The target is a DUF2442 domain-containing protein from Prolixibacteraceae.

Target sequence: MKIVEEPIVDYQIKIAVTGTVILDNYKLQITFNDETKTIVDFESFLKNSQHPAIKKYLDKTNFRNFEIVDGNINWNDYDMIFPVEDLKKGQIS

Starting binder sequence: SREEAERILDSMSDEEIKELLREFPMVYEYAGYPSPDEVDVEEIMRRLRETLIAIIGFKLRKQ

Here is the predicted structure of the unmutated complex.
């Protein structure tokens, strides 16, 4: 019996961030490796945090200073990082 | 690599994971814990596995 299996993998096994656009204030439009886009607003998370290490990102200069590394949005050597699955769902905090 | 980071994470003891989290306070606060010493490691490994893999992979690249 020869079984020719068509791969059912029609998406990346790992969801990854491929691009970001800085909108206004604390909003990012995030593009993922499946080409979907989600707008995530970080303001509530940042304002509700109890840690100064997180609240420093209320300073927009700090908030805007990030890069995409290995499919993640990386603030300051992963000083701040969010699960990509949560970013895609728009569910941070 | 991701595969190497995943192997490292899966070999870490609870104490090693808590020590890693000491360097990344955002991670345990995001999970709802006030300190790494109070973390339920099993819960963190379920909820934040991909995040921990990313952190370890980043640390490997810095070496």
């Amino acid at each position: 019996m020869k079984i020719v299996e068509e791969p059912i993998v029609d998406y990346q096994i790992k969801i990854a961030v491929t691009g970001t656009v800085i909108l206004d204030n604390y909003k990012l439009q995030i593009t993922f490796n499946d080409e979907t886009k989600t707008i995530v607003d970080f303001e509530s998370f940042l304002k509700n945090s109890q840690h100064p290490a997180i609240k420093k990102y209320l300073d927009k200069t700090n908030f805007r200073n990030f890069e995409i590394v290995d499919g993640n949005i990386n603030w300051n050597d992963y000083d701040m990082i969010f699960p990509v699955e949560d970013l895609k769902k728009g569910q941070i905090s | 690599s991701r595969e190497e980071a995943e192997r490292i994470l899966d070999s870490m003891s609870d104490e090693e994971i808590k020590e890693l989290l000491r360097e990344f306070p955002m991670v345990y606060e995001y999970a709802g814990y006030p300190s790494p010493d109070e973390v339920d490691v099993e819960e963190i490994m379920r909820r934040l596995r991909e995040t921990l893999i990313a952190i370890i992979g980043f640390k490997l690249r810095k070496q």

Every structure and binding outcome described here was predicted by computation, and none was measured.

For R61→H, the predicted outcome was no appreciable change in affinity. In the starting design, R61 on binder helix 4 formed a salt bridge with target D70, whereas the shorter, mostly uncharged histidine made no steady contact with the target. That bridge therefore seemed to contribute little, as is common for ion pairs exposed to water. The starting design remained the running best.

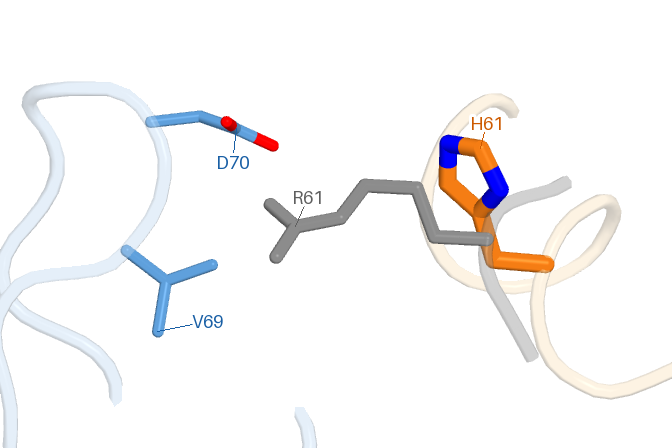
R61→H near target V69 and D70, with the old side chain in gray, the new one in orange and target residues in blue. Each close-up shows one of several predicted models, with close polar atoms joined by dashes; the description keeps to bonds found in a majority of the models.

With the mutation Y30→V, binding was predicted to weaken relative to the running best. Y30, on binder helix 3, lay against target F45, F82, P83 and I92 and formed hydrogen bonds with D86 and the backbone of Q91. With valine, the binder could not be placed reliably on the target. A short, branched side chain probably could neither cover that hydrophobic surface nor serve its polar neighbors, and tyrosine was kept.

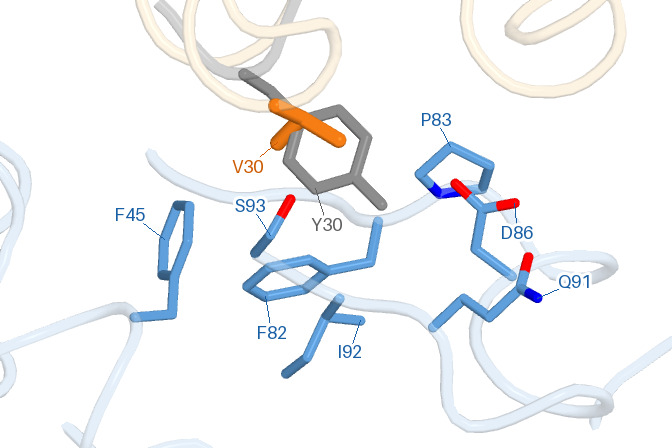
Y30→V with target F45, F82, P83, D86, Q91 and I92.

Our calculations indicated that F58→V was roughly neutral toward complex formation. F58, on binder helix 4, rested against the target loop residues D77 and Y78, and valine still reached both. In this design a smaller hydrophobic group apparently sufficed, but it offered no advantage and was not carried forward.

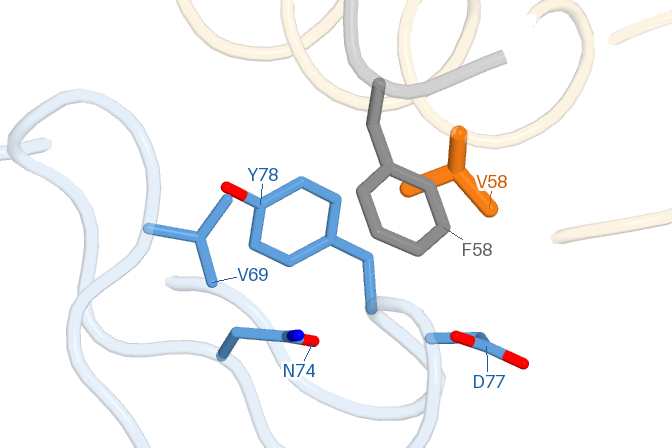
F58→V with target V69, N74, D77 and Y78.

For the F58→D variant, the interface was predicted to bind about as well as before. Aspartate kept contact with target Y78 but brought a negative charge close to target D77. Even this normally unfavorable pairing had no clear cost, suggesting that the starting design depended little on position 58. The running best was unchanged.

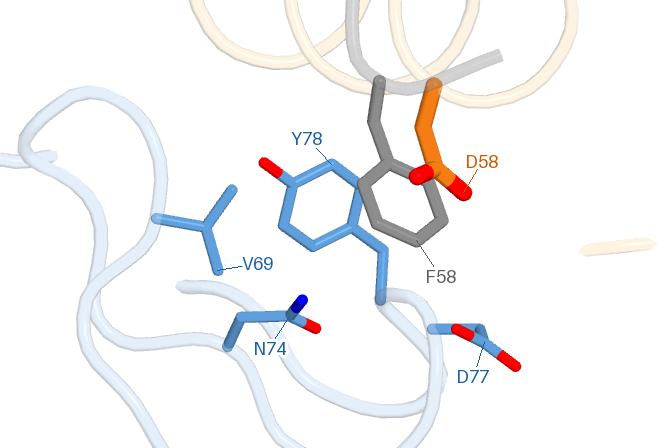
F58→D with target V69, N74, D77 and Y78.

Carrying T51→I, the binder was predicted to bind the target more readily. Threonine at this helix 4 position touched only target I81, while isoleucine extended the contact to F82 and P83. Replacing a hydroxyl with a longer hydrocarbon branch plausibly suited this nonpolar stretch, enough to outweigh the loss of the hydrogen bond from binder Y30 to the target Q91 backbone. This variant became the running best.

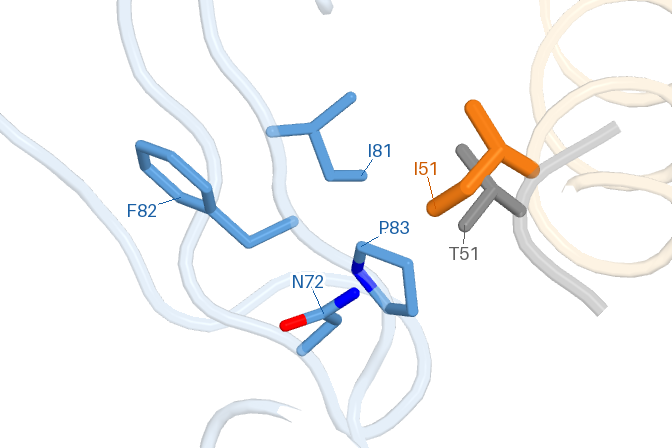
T51→I with target N72, I81, F82 and P83.

The binder bearing F58→V, now alongside I51, was expected to stick to the target worse than the running best. Valine again touched target D77 and Y78, but binder E29 lost its contact with target I54. The local contacts did not explain why a previously neutral mutation now carried a cost, although the distant change may have reflected a shift in how the binder sat. F58 stayed.

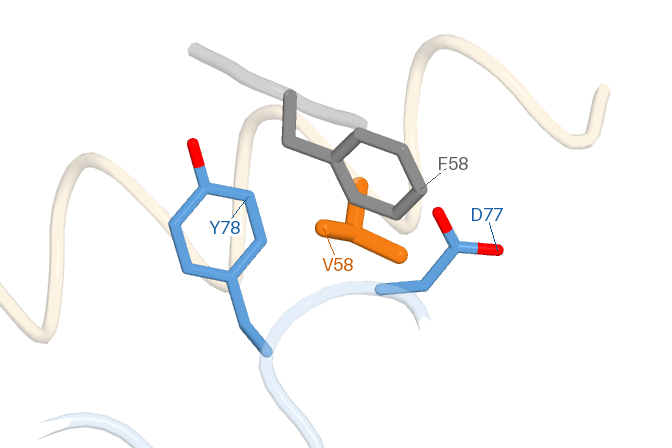
F58→V with target D77 and Y78.

For M26→F, the predicted outcome was a gain of affinity. Methionine on binder helix 3 nestled among target F45, I54, M80, I81 and F82, and phenylalanine touched the same residues. Binder Y30 also recovered its hydrogen bond to the target Q91 backbone. A rigid aromatic ring probably filled this hydrophobic pocket more snugly than a flexible chain. F26 joined I51 in the running best.

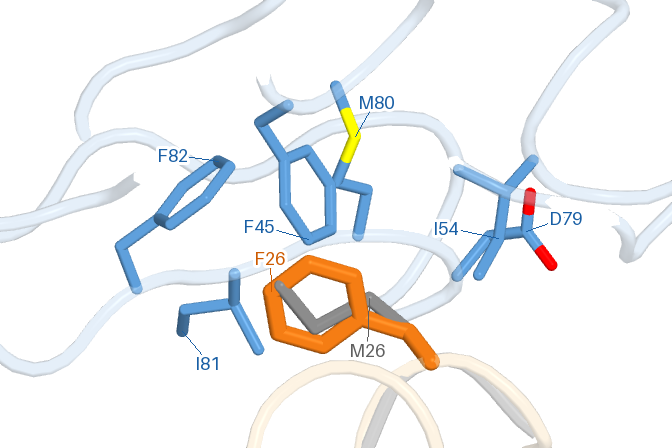
M26→F with target F45, I54, D79, M80, I81 and F82.

With F58→P, predicted binding weakened relative to the running best. Proline retained contact with target Y78 but not D77, and binder F24 also lost its hold on Y78. Proline lacks the backbone amide hydrogen that a helix uses for hydrogen bonding, so it may have distorted helix 4 as well as removing the ring. It was not kept.

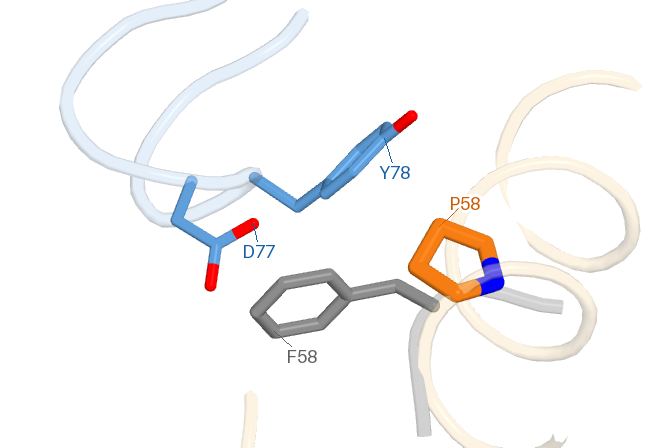
F58→P with target D77 and Y78.

Our calculations indicated that Y30→V, made in the binder with F26 and I51, strongly disfavored complex formation. Once again, giving up tyrosine's hydrophobic contacts and hydrogen bonds left no dependable model of the complex. The improvements at positions 26 and 51 evidently could not compensate, and Y30 was retained.

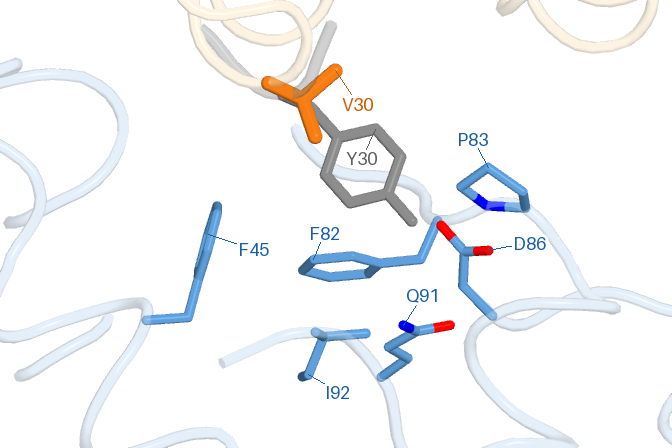
Y30→V with target F45, F82, P83, D86, Q91 and I92.

For the Y30→M variant, the interface was predicted to bind far worse. Methionine still lay against target F82 and P83, but the contacts with F45 and I92 disappeared, along with the hydrogen bonds to D86 and Q91. A long nonpolar side chain thus seemed insufficient here, and the variant was set aside. Because ring and hydroxyl were removed together, their separate contributions remained unknown.

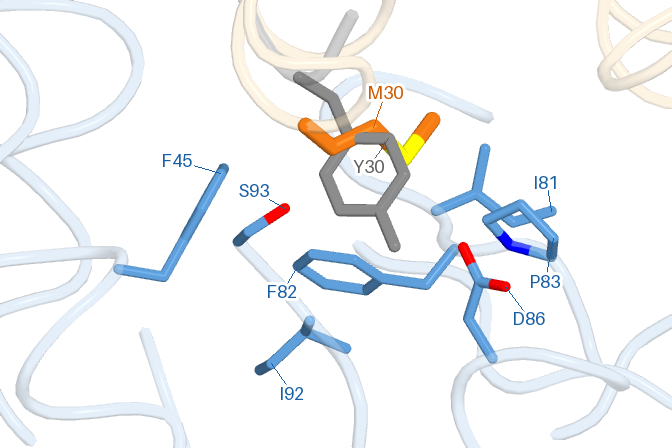
Y30→M with target F45, F82, P83, D86 and I92.

Given Y30→R, the binder was predicted to bind the target much less readily. Arginine could in principle have paired with target D86, but no trustworthy bound arrangement emerged. Most of tyrosine's partners were hydrophobic and would probably accommodate a charged group poorly. Together with valine and methionine, this suggested a site that needed tyrosine's combination of a flat ring and a polar tip, so Y30 stayed.

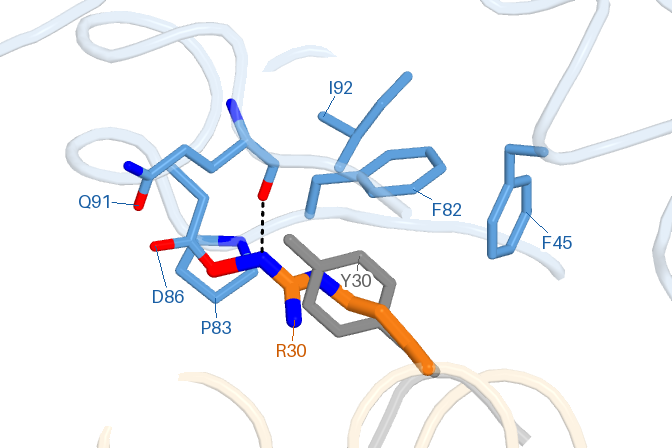
Y30→R with target F45, F82, P83, D86, Q91 and I92.

The binder bearing F26→W was expected to stick far worse than the running best. Phenylalanine had fitted among target F45, I54, M80, I81 and F82, whereas with tryptophan the binder's position on the target became uncertain. The likeliest reading was that the pocket had room for a single ring but not a fused pair. F26 was retained.

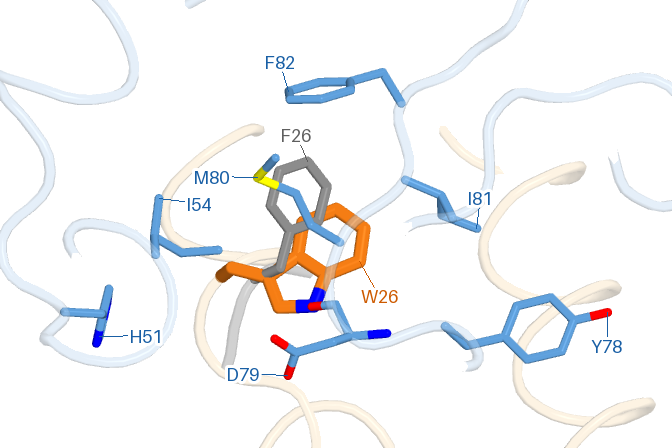
F26→W with target I54, D79, M80, I81 and F82.

For F24→M, the predicted outcome was a loss of affinity. F24, in the binder loop preceding helix 3, leaned against target Y78, which methionine only grazed. An aromatic ring offers tyrosine a broad, rigid surface that a slender chain probably could not reproduce. The running best kept F24.

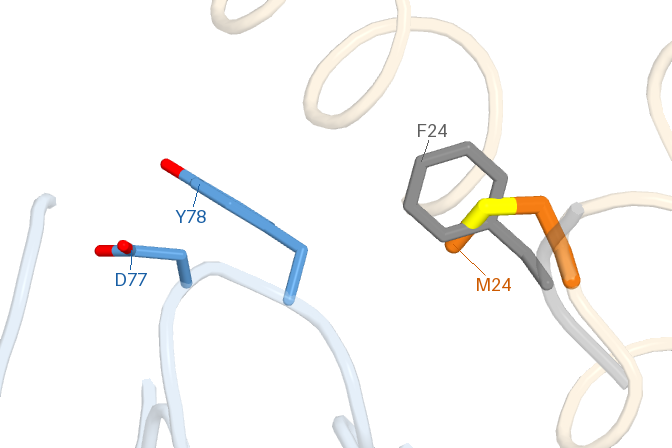
F24→M with target D77 and Y78.

With I55→T, binding was predicted to weaken relative to the running best. I55 on binder helix 4 also pressed against target Y78, and the smaller, more polar threonine scarcely reached it. Like the result at position 24, this suggested that Y78 favored close hydrophobic cover. The mutation was dropped.

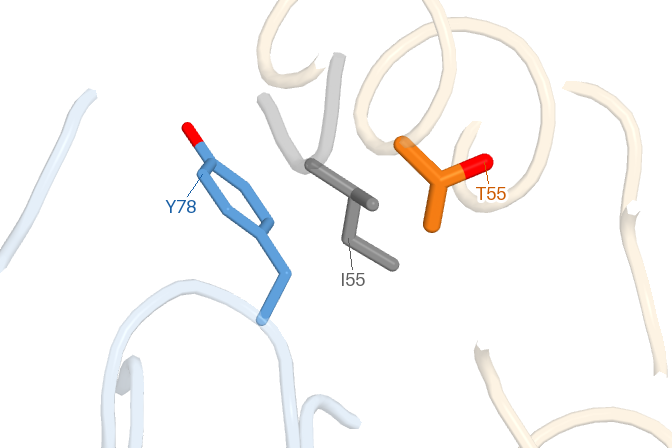
I55→T with target Y78.

Our calculations indicated that F58→V, in the binder with both F26 and I51, strongly disfavored complex formation. Valine touched target Y78 but no longer D77, and binder F24 and I55 both lost contact with Y78. In this setting F58, which was kept, appeared to hold the surrounding cluster in place. The same mutation had gone from neutral to costly to very costly, so tolerance in one design was a poor guide to its descendants.

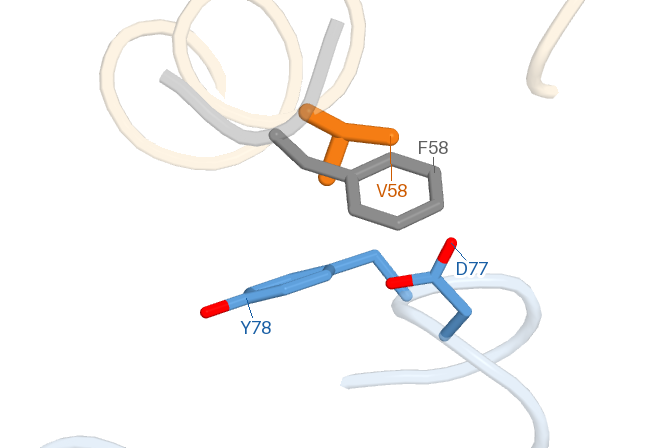
F58→V with target D77 and Y78.

For the L48→F variant, the interface was predicted to bind far better. Both side chains at this helix 4 position contacted only target P83, but aromatic faces often stack well against proline rings. Elsewhere, binder F26 gained contact with target D79, binder Y30 settled against target D86, and binder R47 formed a salt bridge with D86. Meanwhile, binder P25 left target H51, and binder E29 lost its hydrogen bond to target S49 and its contact with I54. The larger ring may have reseated the binder more favorably, and F48 joined F26 and I51 in the running best.

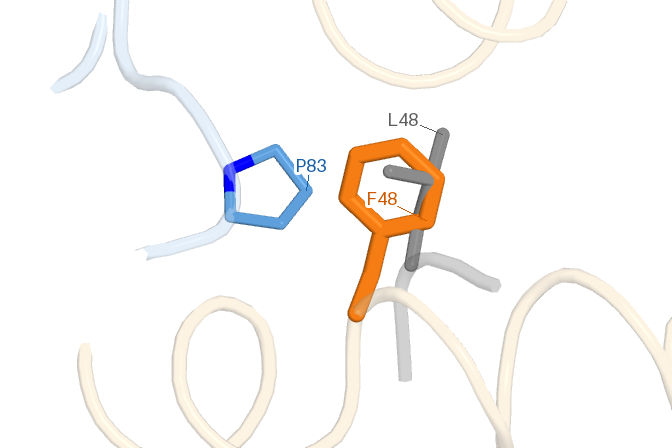
L48→F with target P83.

Carrying F26→H, the binder was predicted to bind the target much less readily. Histidine formed hydrogen bonds to the backbone of target D79 and I81, but lost phenylalanine's contacts with F45 and F82. Binder Y28 and E29 also picked up contacts with target H51 and S49, respectively. These additions apparently could not repay the cost of putting a smaller, polar ring in a hydrophobic pocket, and F26 stayed.

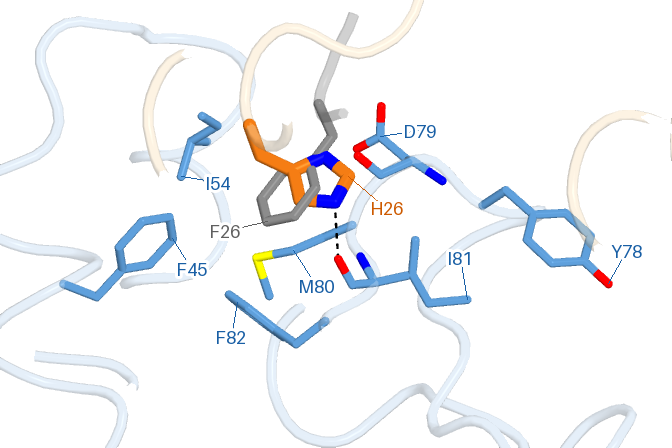
F26→H with target F45, I54, D79, M80, I81 and F82.

The binder bearing F48→M was expected to stick far worse than the running best. Methionine still touched target P83, but binder F26 lost target D79 and the salt bridge from binder R47 to target D86 vanished, while binder E29 returned to target S49 and I54. This partly undid the rearrangement seen with L48→F, supporting the inference that the aromatic ring stabilized it. F48 was kept.

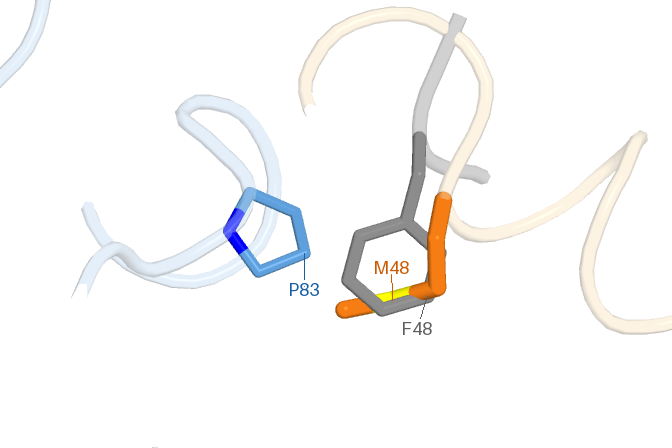
F48→M with target P83.

For F26→M, the predicted outcome was a large loss of affinity. Methionine kept the contacts with target F45, I54, M80, I81 and F82 but lost D79, while binder E29 regained contact with target S49 and a hydrogen bond to the Q50 backbone. The reversal agreed with the earlier gain from phenylalanine, again suggesting that how well the pocket was filled mattered more than how many residues were touched. It was not adopted.

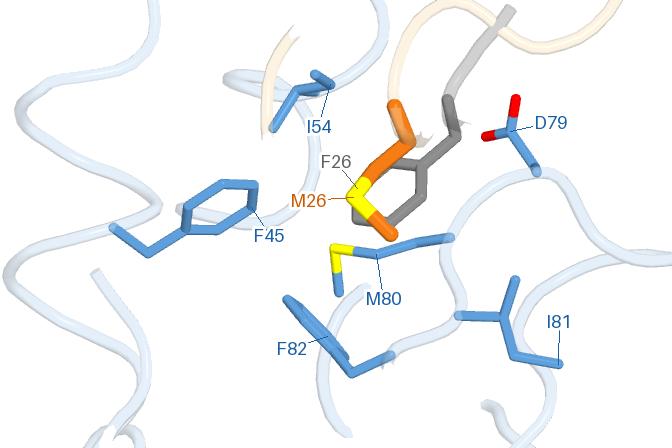
F26→M with target F45, I54, D79, M80, I81 and F82.

The best design overall carried M26→F + L48→F + T51→I. It was predicted to bind far better than the starting design, and its interface was modelled with confidence.

Final binder sequence: SREEAERILDSMSDEEIKELLREFPFVYEYAGYPSPDEVDVEEIMRRFREILIAIIGFKLRKQ

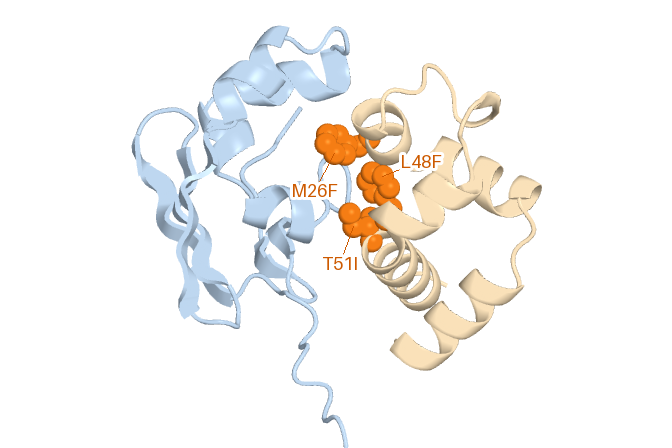
The whole final complex, with the target in pale blue, the binder in pale orange and side chains that differ from the start as orange spheres.

Taken together, the predictions favored well-fitted hydrophobic side chains around the target segment from Y78 to P83. Binder position 26 did best with phenylalanine in the pocket lined by target F45, I54, M80, I81 and F82, and position 30 with tyrosine, covering F45, F82 and P83 while hydrogen bonding to D86. Phenylalanine was preferred at position 48, against target P83, and isoleucine at position 51, across I81 to P83. Target Y78 was best covered by binder F24, I55 and F58, with A54 alongside.

The predictions argued against oversized, polar or flexible residues at position 26, valine, methionine or arginine at 30, and leucine or methionine at 48. They also disfavored proline at 58 and, in the improved designs, thinning the cluster around target Y78. Salt bridges were a less certain guide: the one from binder R61 to target D70 appeared dispensable, and those in the final design, from binder R47 to target D86 and binder E50 to target K14, were never tested on their own.